# Side-chain substitutions in a minibinder against a LytTR family regulator

The starting design was a helical, 66-residue minibinder modelled against a LytTR family transcriptional regulator from *Dyella tabacisoli*, or possibly one domain of it. All structures and changes in binding described here were predicted, not measured.

Target sequence: MCSQTPVALDQVDWLETQSNYLALHIGDATFLICQIIKAFETQLDPRQFARVHRRAMVSLYNIQDLKPRINGDAELRLRTGQVVRVSRSY

Starting design: MSIKEKAEEMKNQAEEELKKDPDDPLLLIFLKIFEKLLNEEYKKSMSKEEIEEFFEYFEEYLEEKQ

A model of the two together, with the target as the first chain:
């Protein structure tokens, strides 16, 4: 049974799929909800969040830098310490 | 051109491309990074060489879209 803990969406730093749940990361805390990322994406402000991976979205406020890779991919570094691979066409 | 001048020019280019493709997540990320460059928030996270590589990546992206 999934948690229904209320989460302020504008405080989410980044999110990712974990098994059958969507993990919402806020600082050092993680909240699991029962939603698929595609459906949850429609609830987020597209000016604040970007879908960078089929399994991940990031808050634009959480972006530290983007470092290019030779094959047209890049590494998106987050202020919270994660590194996410992105491609030109996701 | 200075880093800030290039960032401003490229930010304008990204804004124009976003009008054509409003949901492109990479354009949104580019815009955010250009904003950081213009506000000098990048000084401790990116070297000059990394910034120049980022500019080249953006230019290649625009060529690929066109």
């Amino acid at each position: 049974m999934c948690s229904q803990t209320p989460v302020a969406l504008d405080q989410v730093d980044w999110l990712e799929t974990q098994s059958n749940y969507l993990a919402l990361h806020i600082g050092d805390a993680t909240f699991l909800i029962c939603q698929i990322i595609k459906a949850f994406e429609t609830q987020l402000d597209p000016r604040q969040f970007a879908r960078v991976h089929r399994r991940a979205m990031v808050s634009l406020y959480n972006i530290q830098d983007l470092k290019p890779r030779i094959n047209g991919d890049a590494e998106l570094r987050l202020r919270t310490g994660q590194v996410v691979r992105v491609s030109r066409s996701y | 051109m200075s880093i800030k001048e290039k960032a401003e020019e490229m930010k304008n280019q990204a804004e124009e491309e976003l009008k054509k493709d409003p949901d492109d997540p990479l354009l949104l990320i580019f815009l955010k990074i250009f904003e950081k460059l213009l506000n000098e928030e990048y000084k401790k996270s990116m070297s000059k060489e990394e910034i120049e590589e980022f500019f080249e990546y953006f230019e290649e992206y625009l060529e690929e879209k066109q």

Binder helix 2 laid Leu28, Ile29, Phe30 and Ile33 across a hydrophobic patch formed by target Leu60, Ile63, Leu66 and Leu76. On helix 4, Tyr57 lay against target Leu66 and Pro68, while Glu60 and Glu64 formed salt bridges with target Arg88. Each variant was made from, and compared with, the best design so far, termed the working design. Residues belong to the binder unless marked as the target's.

## Helix 2 and the hydrophobic patch

The first variant combined Leu26 to Met, Ile33 to Tyr and Tyr61 to Asn. Leu26 and Tyr61 had touched target Arg88, and Ile33 target Ile63, Asp65 and Leu66. The combination was judged a large loss for predicted binding. No reliable pose emerged, although tyrosine may have been too bulky for position 33.

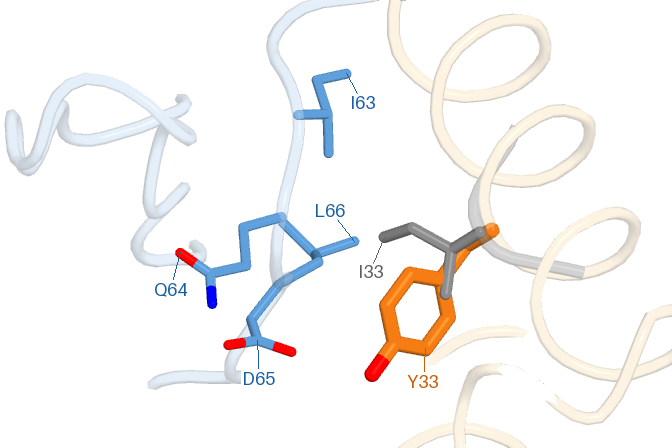
Ile33 to Tyr beside target Ile63, Gln64, Asp65 and Leu66, with the old side chain gray, the new one orange and target residues blue. Here and below, any dashes link polar atoms that lie close in one sampled model; the discussion ignores those that don't recur across predictions.

Leu26 to Met was next paired with Lys36 to Asn. Leu26 had rested on target Arg88, and Lys36 had hydrogen-bonded to the backbone of target Ile63. The net result was improved predicted binding, and this became the working design. Met26 contacted target Val86, and Asn36 bonded to the backbones of target Ile63 and Gln64. A nonpolar partner for methionine and a short amide suited to backbone bonding could each have helped.

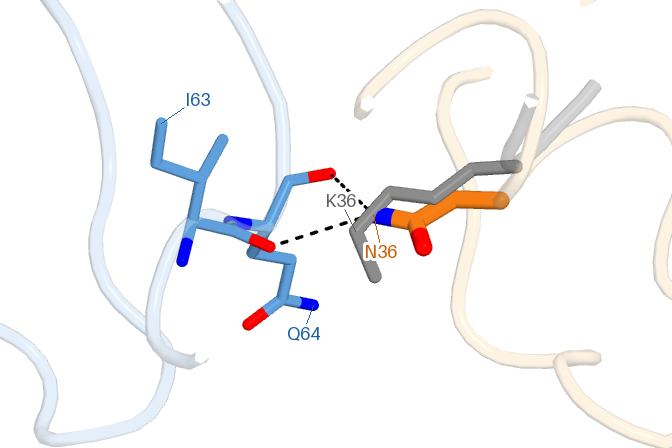
Lys36 to Asn beside target Ile63 and Gln64.

Ile33 to Leu and Phe54 to Tyr altered two residues that had contacted target Leu66. After these substitutions, the binder was predicted to bind more loosely. The pose shifted, Leu33 lacked the contact with target Asp65, and Tyr54 hydrogen-bonded to the backbone of target Leu66. Even conservative changes in shape apparently disturbed the fit here.

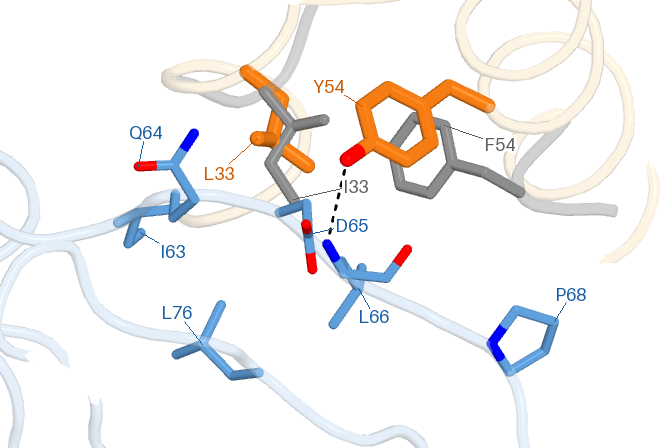
Ile33 to Leu and Phe54 to Tyr near target Ile63, Asp65 and Leu66.

Ile29 to Met, Ile33 to Phe and Tyr42 to Asp followed. Both isoleucines had met target Ile63, and Tyr42, on helix 3, had lain against target Gln64. This set counted as a major setback for modelled binding. It could not be placed with confidence, so crowding by the longer or larger hydrophobic side chains remained a conjecture.

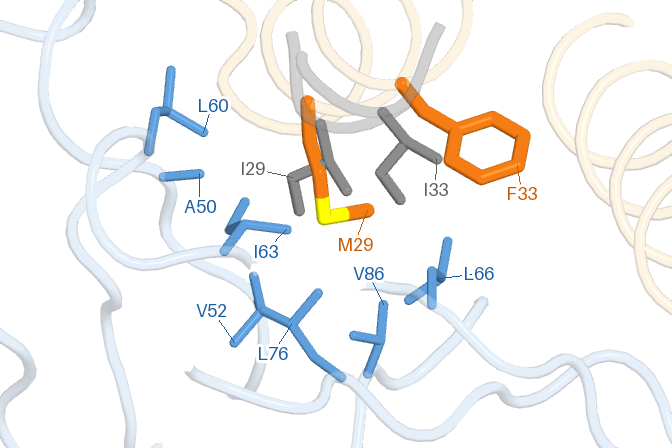
Ile29 to Met and Ile33 to Phe near target Ala50, Ile63, Leu66 and Leu76.

Lys32 to Met and Ile33 to Asn replaced neighbours that had both touched target Ile63. On balance, predicted binding was poorer. Met32 added a contact with target Leu60, while Asn33 left target Ile63 and bonded to the backbone of target Leu66. That bond may not have repaid the cost of putting a polar amide on a hydrophobic surface.

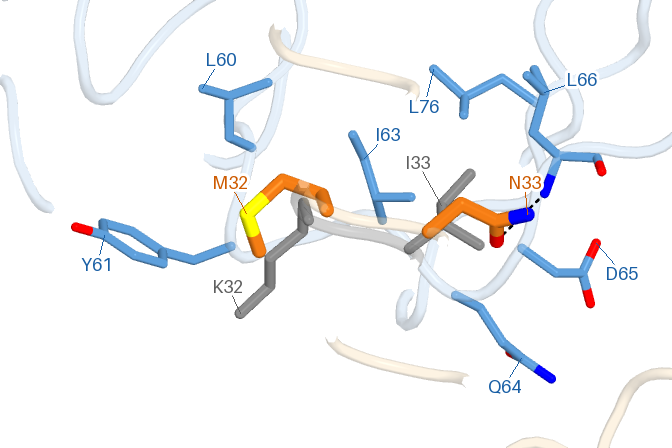
Ile33 to Asn and Lys32 to Met near target Leu60, Ile63 and Leu66.

Leu28 to Val and Lys32 to Arg changed residues resting on target Leu60 and Ile63, respectively. Afterwards, the binder was expected to bind about as before, and the working design was kept. Val28 retained its contact. Arg32 bonded to the backbone of target Leu60 but approached target Arg79, so repulsion between like charges may have offset the gain.

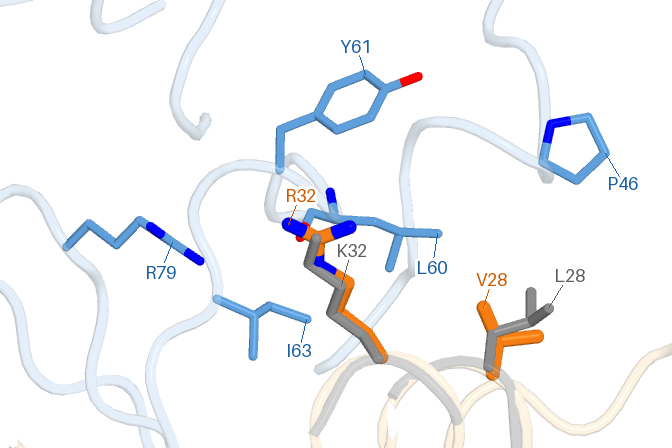
Lys32 to Arg and Leu28 to Val near target Leu60, Tyr61, Ile63 and Arg79.

Another variant carried Ile29 to Lys, Lys32 to Gln and Glu50 to His. Ile29 had contacted target Ala50 and Ile63, Lys32 had shared the latter, and Glu50 had grazed target Arg77. The trio was rated strongly detrimental to predicted binding. No dependable complex was obtained, but burying a charge at position 29 was a plausible cause.

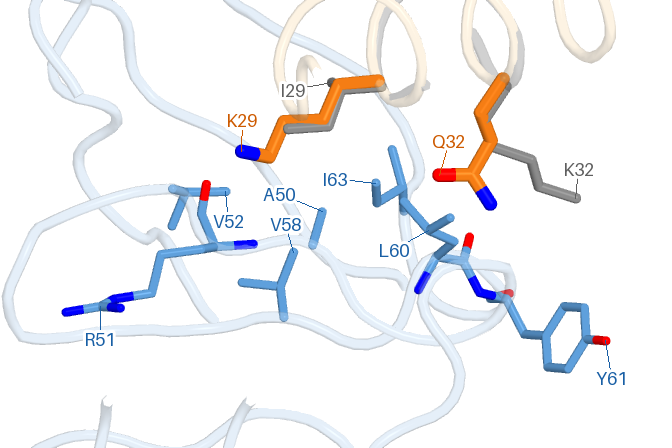
Ile29 to Lys and Lys32 to Gln, laid onto the earlier design's pose, near target Ala50, Val52, Leu60 and Ile63.

## The polar rim around target Gln64 and Arg88

Tyr42 to Ala, Glu53 to Ala and Glu64 to Ala shortened side chains that had met target Gln64, Pro68 and Arg88, respectively. Overall, computed binding was essentially unaffected, and the variant was not adopted. Ala42 only brushed its partner, Ala53 kept its contact, and the salt bridge from position 64 disappeared. Either these side chains contributed little, or new contacts, including a hydrogen bond from Asn36 to target Arg79, compensated.

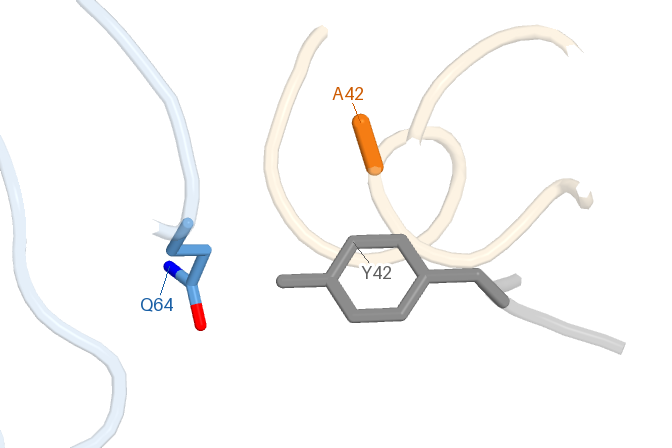
Tyr42 to Ala beside target Gln64, with the old binder laid onto the new pose.

Asn36 to Gln was combined with Lys44 to Glu. Asn36 had bonded to the backbones of target Ile63 and Gln64, whereas Lys44 had no persistent partner. With both substitutions, predicted binding stayed much the same, and neither was retained. Gln36 kept the bond to target Ile63 alone, and Glu44 remained out of contact. The longer amide seemed an adequate replacement.

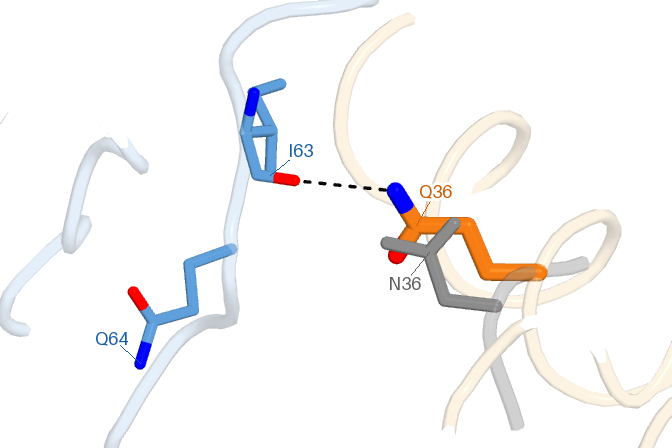
Asn36 to Gln beside target Ile63 and Gln64.

Lys32 to Met, Tyr42 to Leu and Glu64 to Tyr altered contacts with target Ile63, Gln64 and Arg88, respectively. The set was judged neutral for predicted binding, leaving the working design unchanged. Met32 moved to target Leu60, Leu42 touched target Gln64 and Asp65, and Tyr64 lay against target Arg88 without a salt bridge. These positions appeared to tolerate varied chemistry.

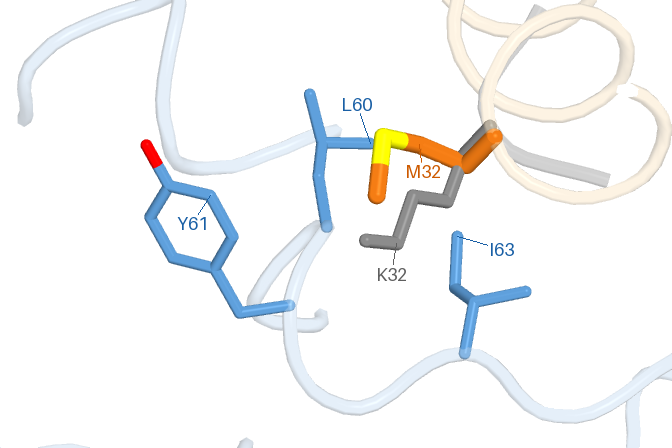
Lys32 to Met near target Leu60, Tyr61 and Ile63.

## The start of helix 2 and the face of helix 4

Pro25 to Ala was paired with Glu50 to Lys. Pro25 had rested on target Ala50, and Glu50 had made only glancing contact with target Arg77. The net result was greatly improved predicted binding, and both substitutions entered the working design. In a shifted pose, Ala25 met target Val52, Lys50 formed a salt bridge with target Asp65, and Ile29 reached target Leu66 and Val86. The charge reversal probably suited the aspartate, and removing the proline ring may have let helix 2 settle differently, but the effects were not separated.

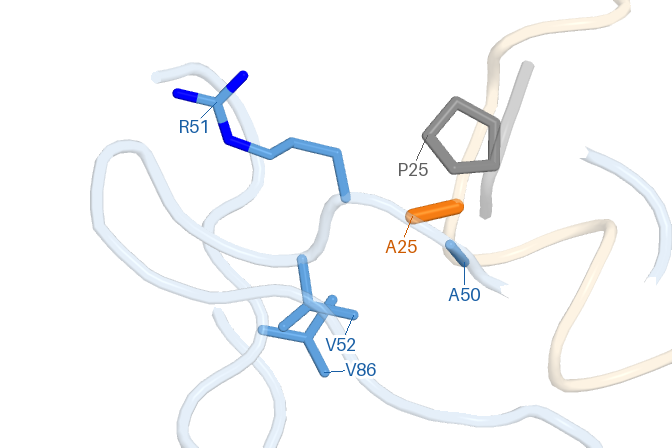
Pro25 to Ala near target Ala50, Arg51, Val52 and Val86.

Asp24 to Lys, Leu31 to Gln and Glu64 to Asp came next. Of the original residues, only Glu64 had a steady partner, target Arg88. After these substitutions, the binder was predicted to bind more tightly, and all were carried forward. Lys24, in the loop before helix 2, bonded to the backbone of target Arg88 and lay against target Tyr90. Ala25 gained a backbone-to-backbone hydrogen bond with that tyrosine. Gln31 and Asp64 made no lasting contact, which suggested, without establishing, a benefit from the newly engaged loop.

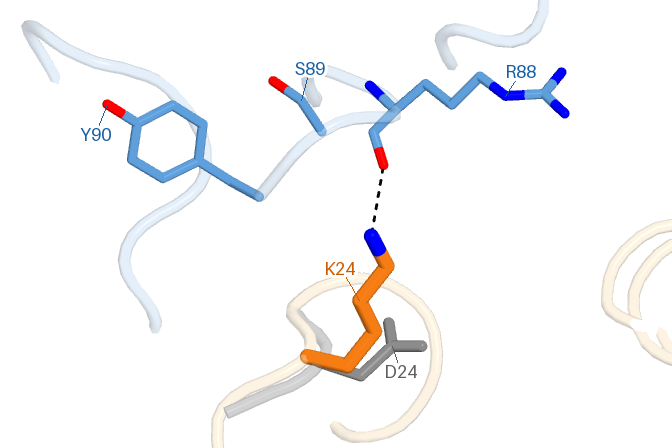
Asp24 to Lys beside target Arg88, Ser89 and Tyr90.

Lys24 to Tyr, Ile33 to Thr and Tyr57 to Asp were then combined. Lys24 had engaged target Arg88 and Tyr90, Ile33 target Ile63 and Leu66, and Tyr57 target Leu66, Lys67 and Pro68. This variant was rated a severe loss for modelled binding. Its placement was uncertain, but smaller, polar residues at positions 33 and 57 may have removed needed hydrophobic packing.

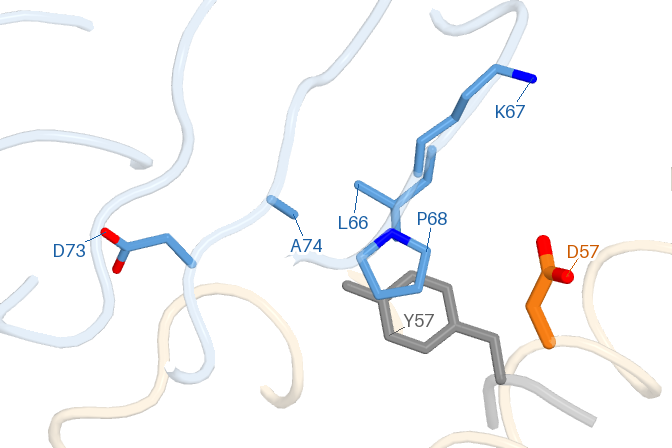
Tyr57 to Asp near target Leu66, Lys67 and Pro68.

Asp23 to Ser and Met46 to Gly changed loop residues that had only skimmed target Tyr90 and Gln64, respectively. Overall, predicted binding was much poorer. Ser23 still skimmed its partner, Gly46 had none, and Tyr42 and Lys50 lost hydrogen bonds to the target backbone. The substituted residues' own contacts did not explain so large a drop, although glycine may have loosened the loop between helices 3 and 4.

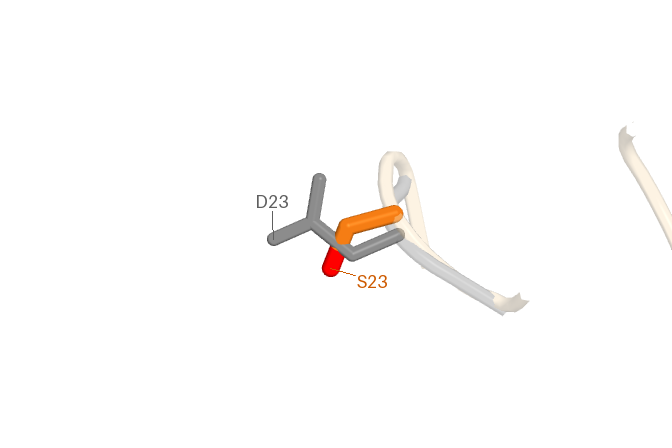
Asp23 to Ser, with no target residue close enough to be drawn.

Ala25 to Ile was paired with Met26 to Arg. Ala25 had contacted target Val52 and Tyr90, and Met26 target Leu66, Ala74 and Val86. After these changes, the binder was expected to bind far more loosely. Ile25 touched target Tyr90 without the backbone bond, Arg26 bonded to the backbone of target Gly72, and Lys24 lost its contacts. Added bulk and a charge at a hydrophobic site probably displaced this end of the helix.

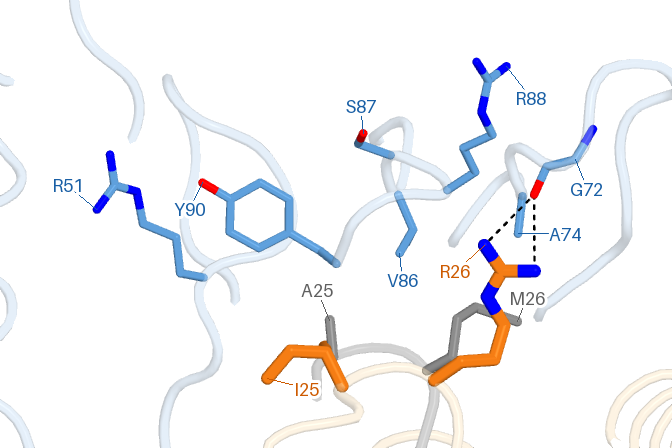
Met26 to Arg and Ala25 to Ile near target Gly72, Ala74, Val86 and Tyr90.

Leu28 to Ser, Phe54 to Tyr and Tyr57 to His were made together. Leu28 had contacted target Leu60, Phe54 had grazed target Gln64 through Leu66, and Tyr57 had covered target Leu66 through Pro68. The set counted as a large loss for predicted binding. Ser28 still touched target Leu60 and Tyr54 hydrogen-bonded to target Asp65, but His57 reached only target Pro68. Reduced nonpolar coverage was a likely contributor.

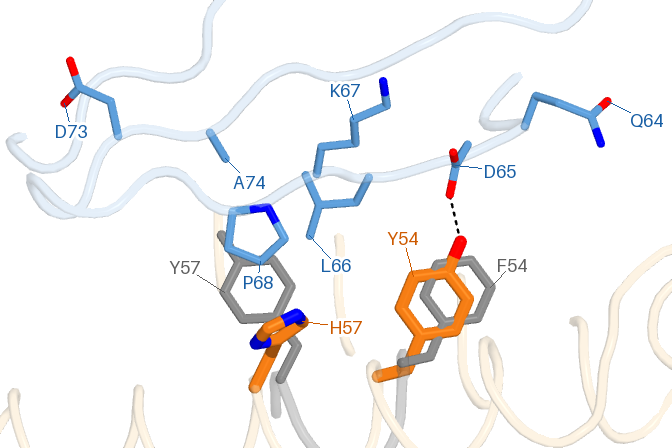
Tyr57 to His and Phe54 to Tyr near target Asp65, Leu66, Lys67 and Pro68.

## The interface as a whole

The best design carried Asp24 to Lys, Pro25 to Ala, Leu26 to Met, Leu31 to Gln, Lys36 to Asn, Glu50 to Lys and Glu64 to Asp. It was predicted to bind far better than the starting design, with a confidently modelled interface.

Final design: MSIKEKAEEMKNQAEEELKKDPDKAMLLIFQKIFENLLNEEYKKSMSKEKIEEFFEYFEEYLEDKQ

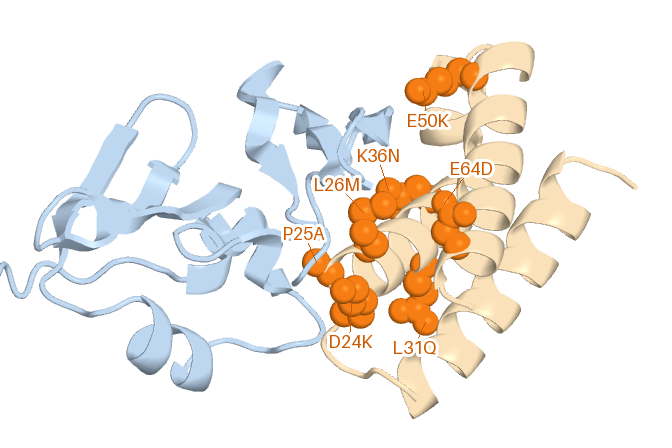
The whole final complex, with the target pale blue, the binder pale orange and side chains that differ from the start as orange spheres.

The predictions favored a hydrophobic helix 2 face, with Met26, Leu28, Ile29, Phe30 and Ile33 covering target Leu60, Ile63, Leu66, Leu76 and Val86, and a large aromatic residue, Tyr57, over target Leu66 through Pro68. Around this core they favored a small residue at position 25, lysine at 24 reaching target Arg88 and Tyr90, and a positive charge at 50 opposite target Asp65. Positions 32, 42, 53 and 64 were more permissive, and position 36 accepted either amide.

The predictions disfavored variants that put charge at position 26 or 29, tyrosine at 54 or a smaller polar residue at 57, as well as the loop pair of Ser23 and Gly46. Every variant replacing Ile33 also fared worse. Because substitutions always came in groups, these preferences remained inferences, but in the models new hydrogen bonds repeatedly failed to make up for disturbed hydrophobic packing.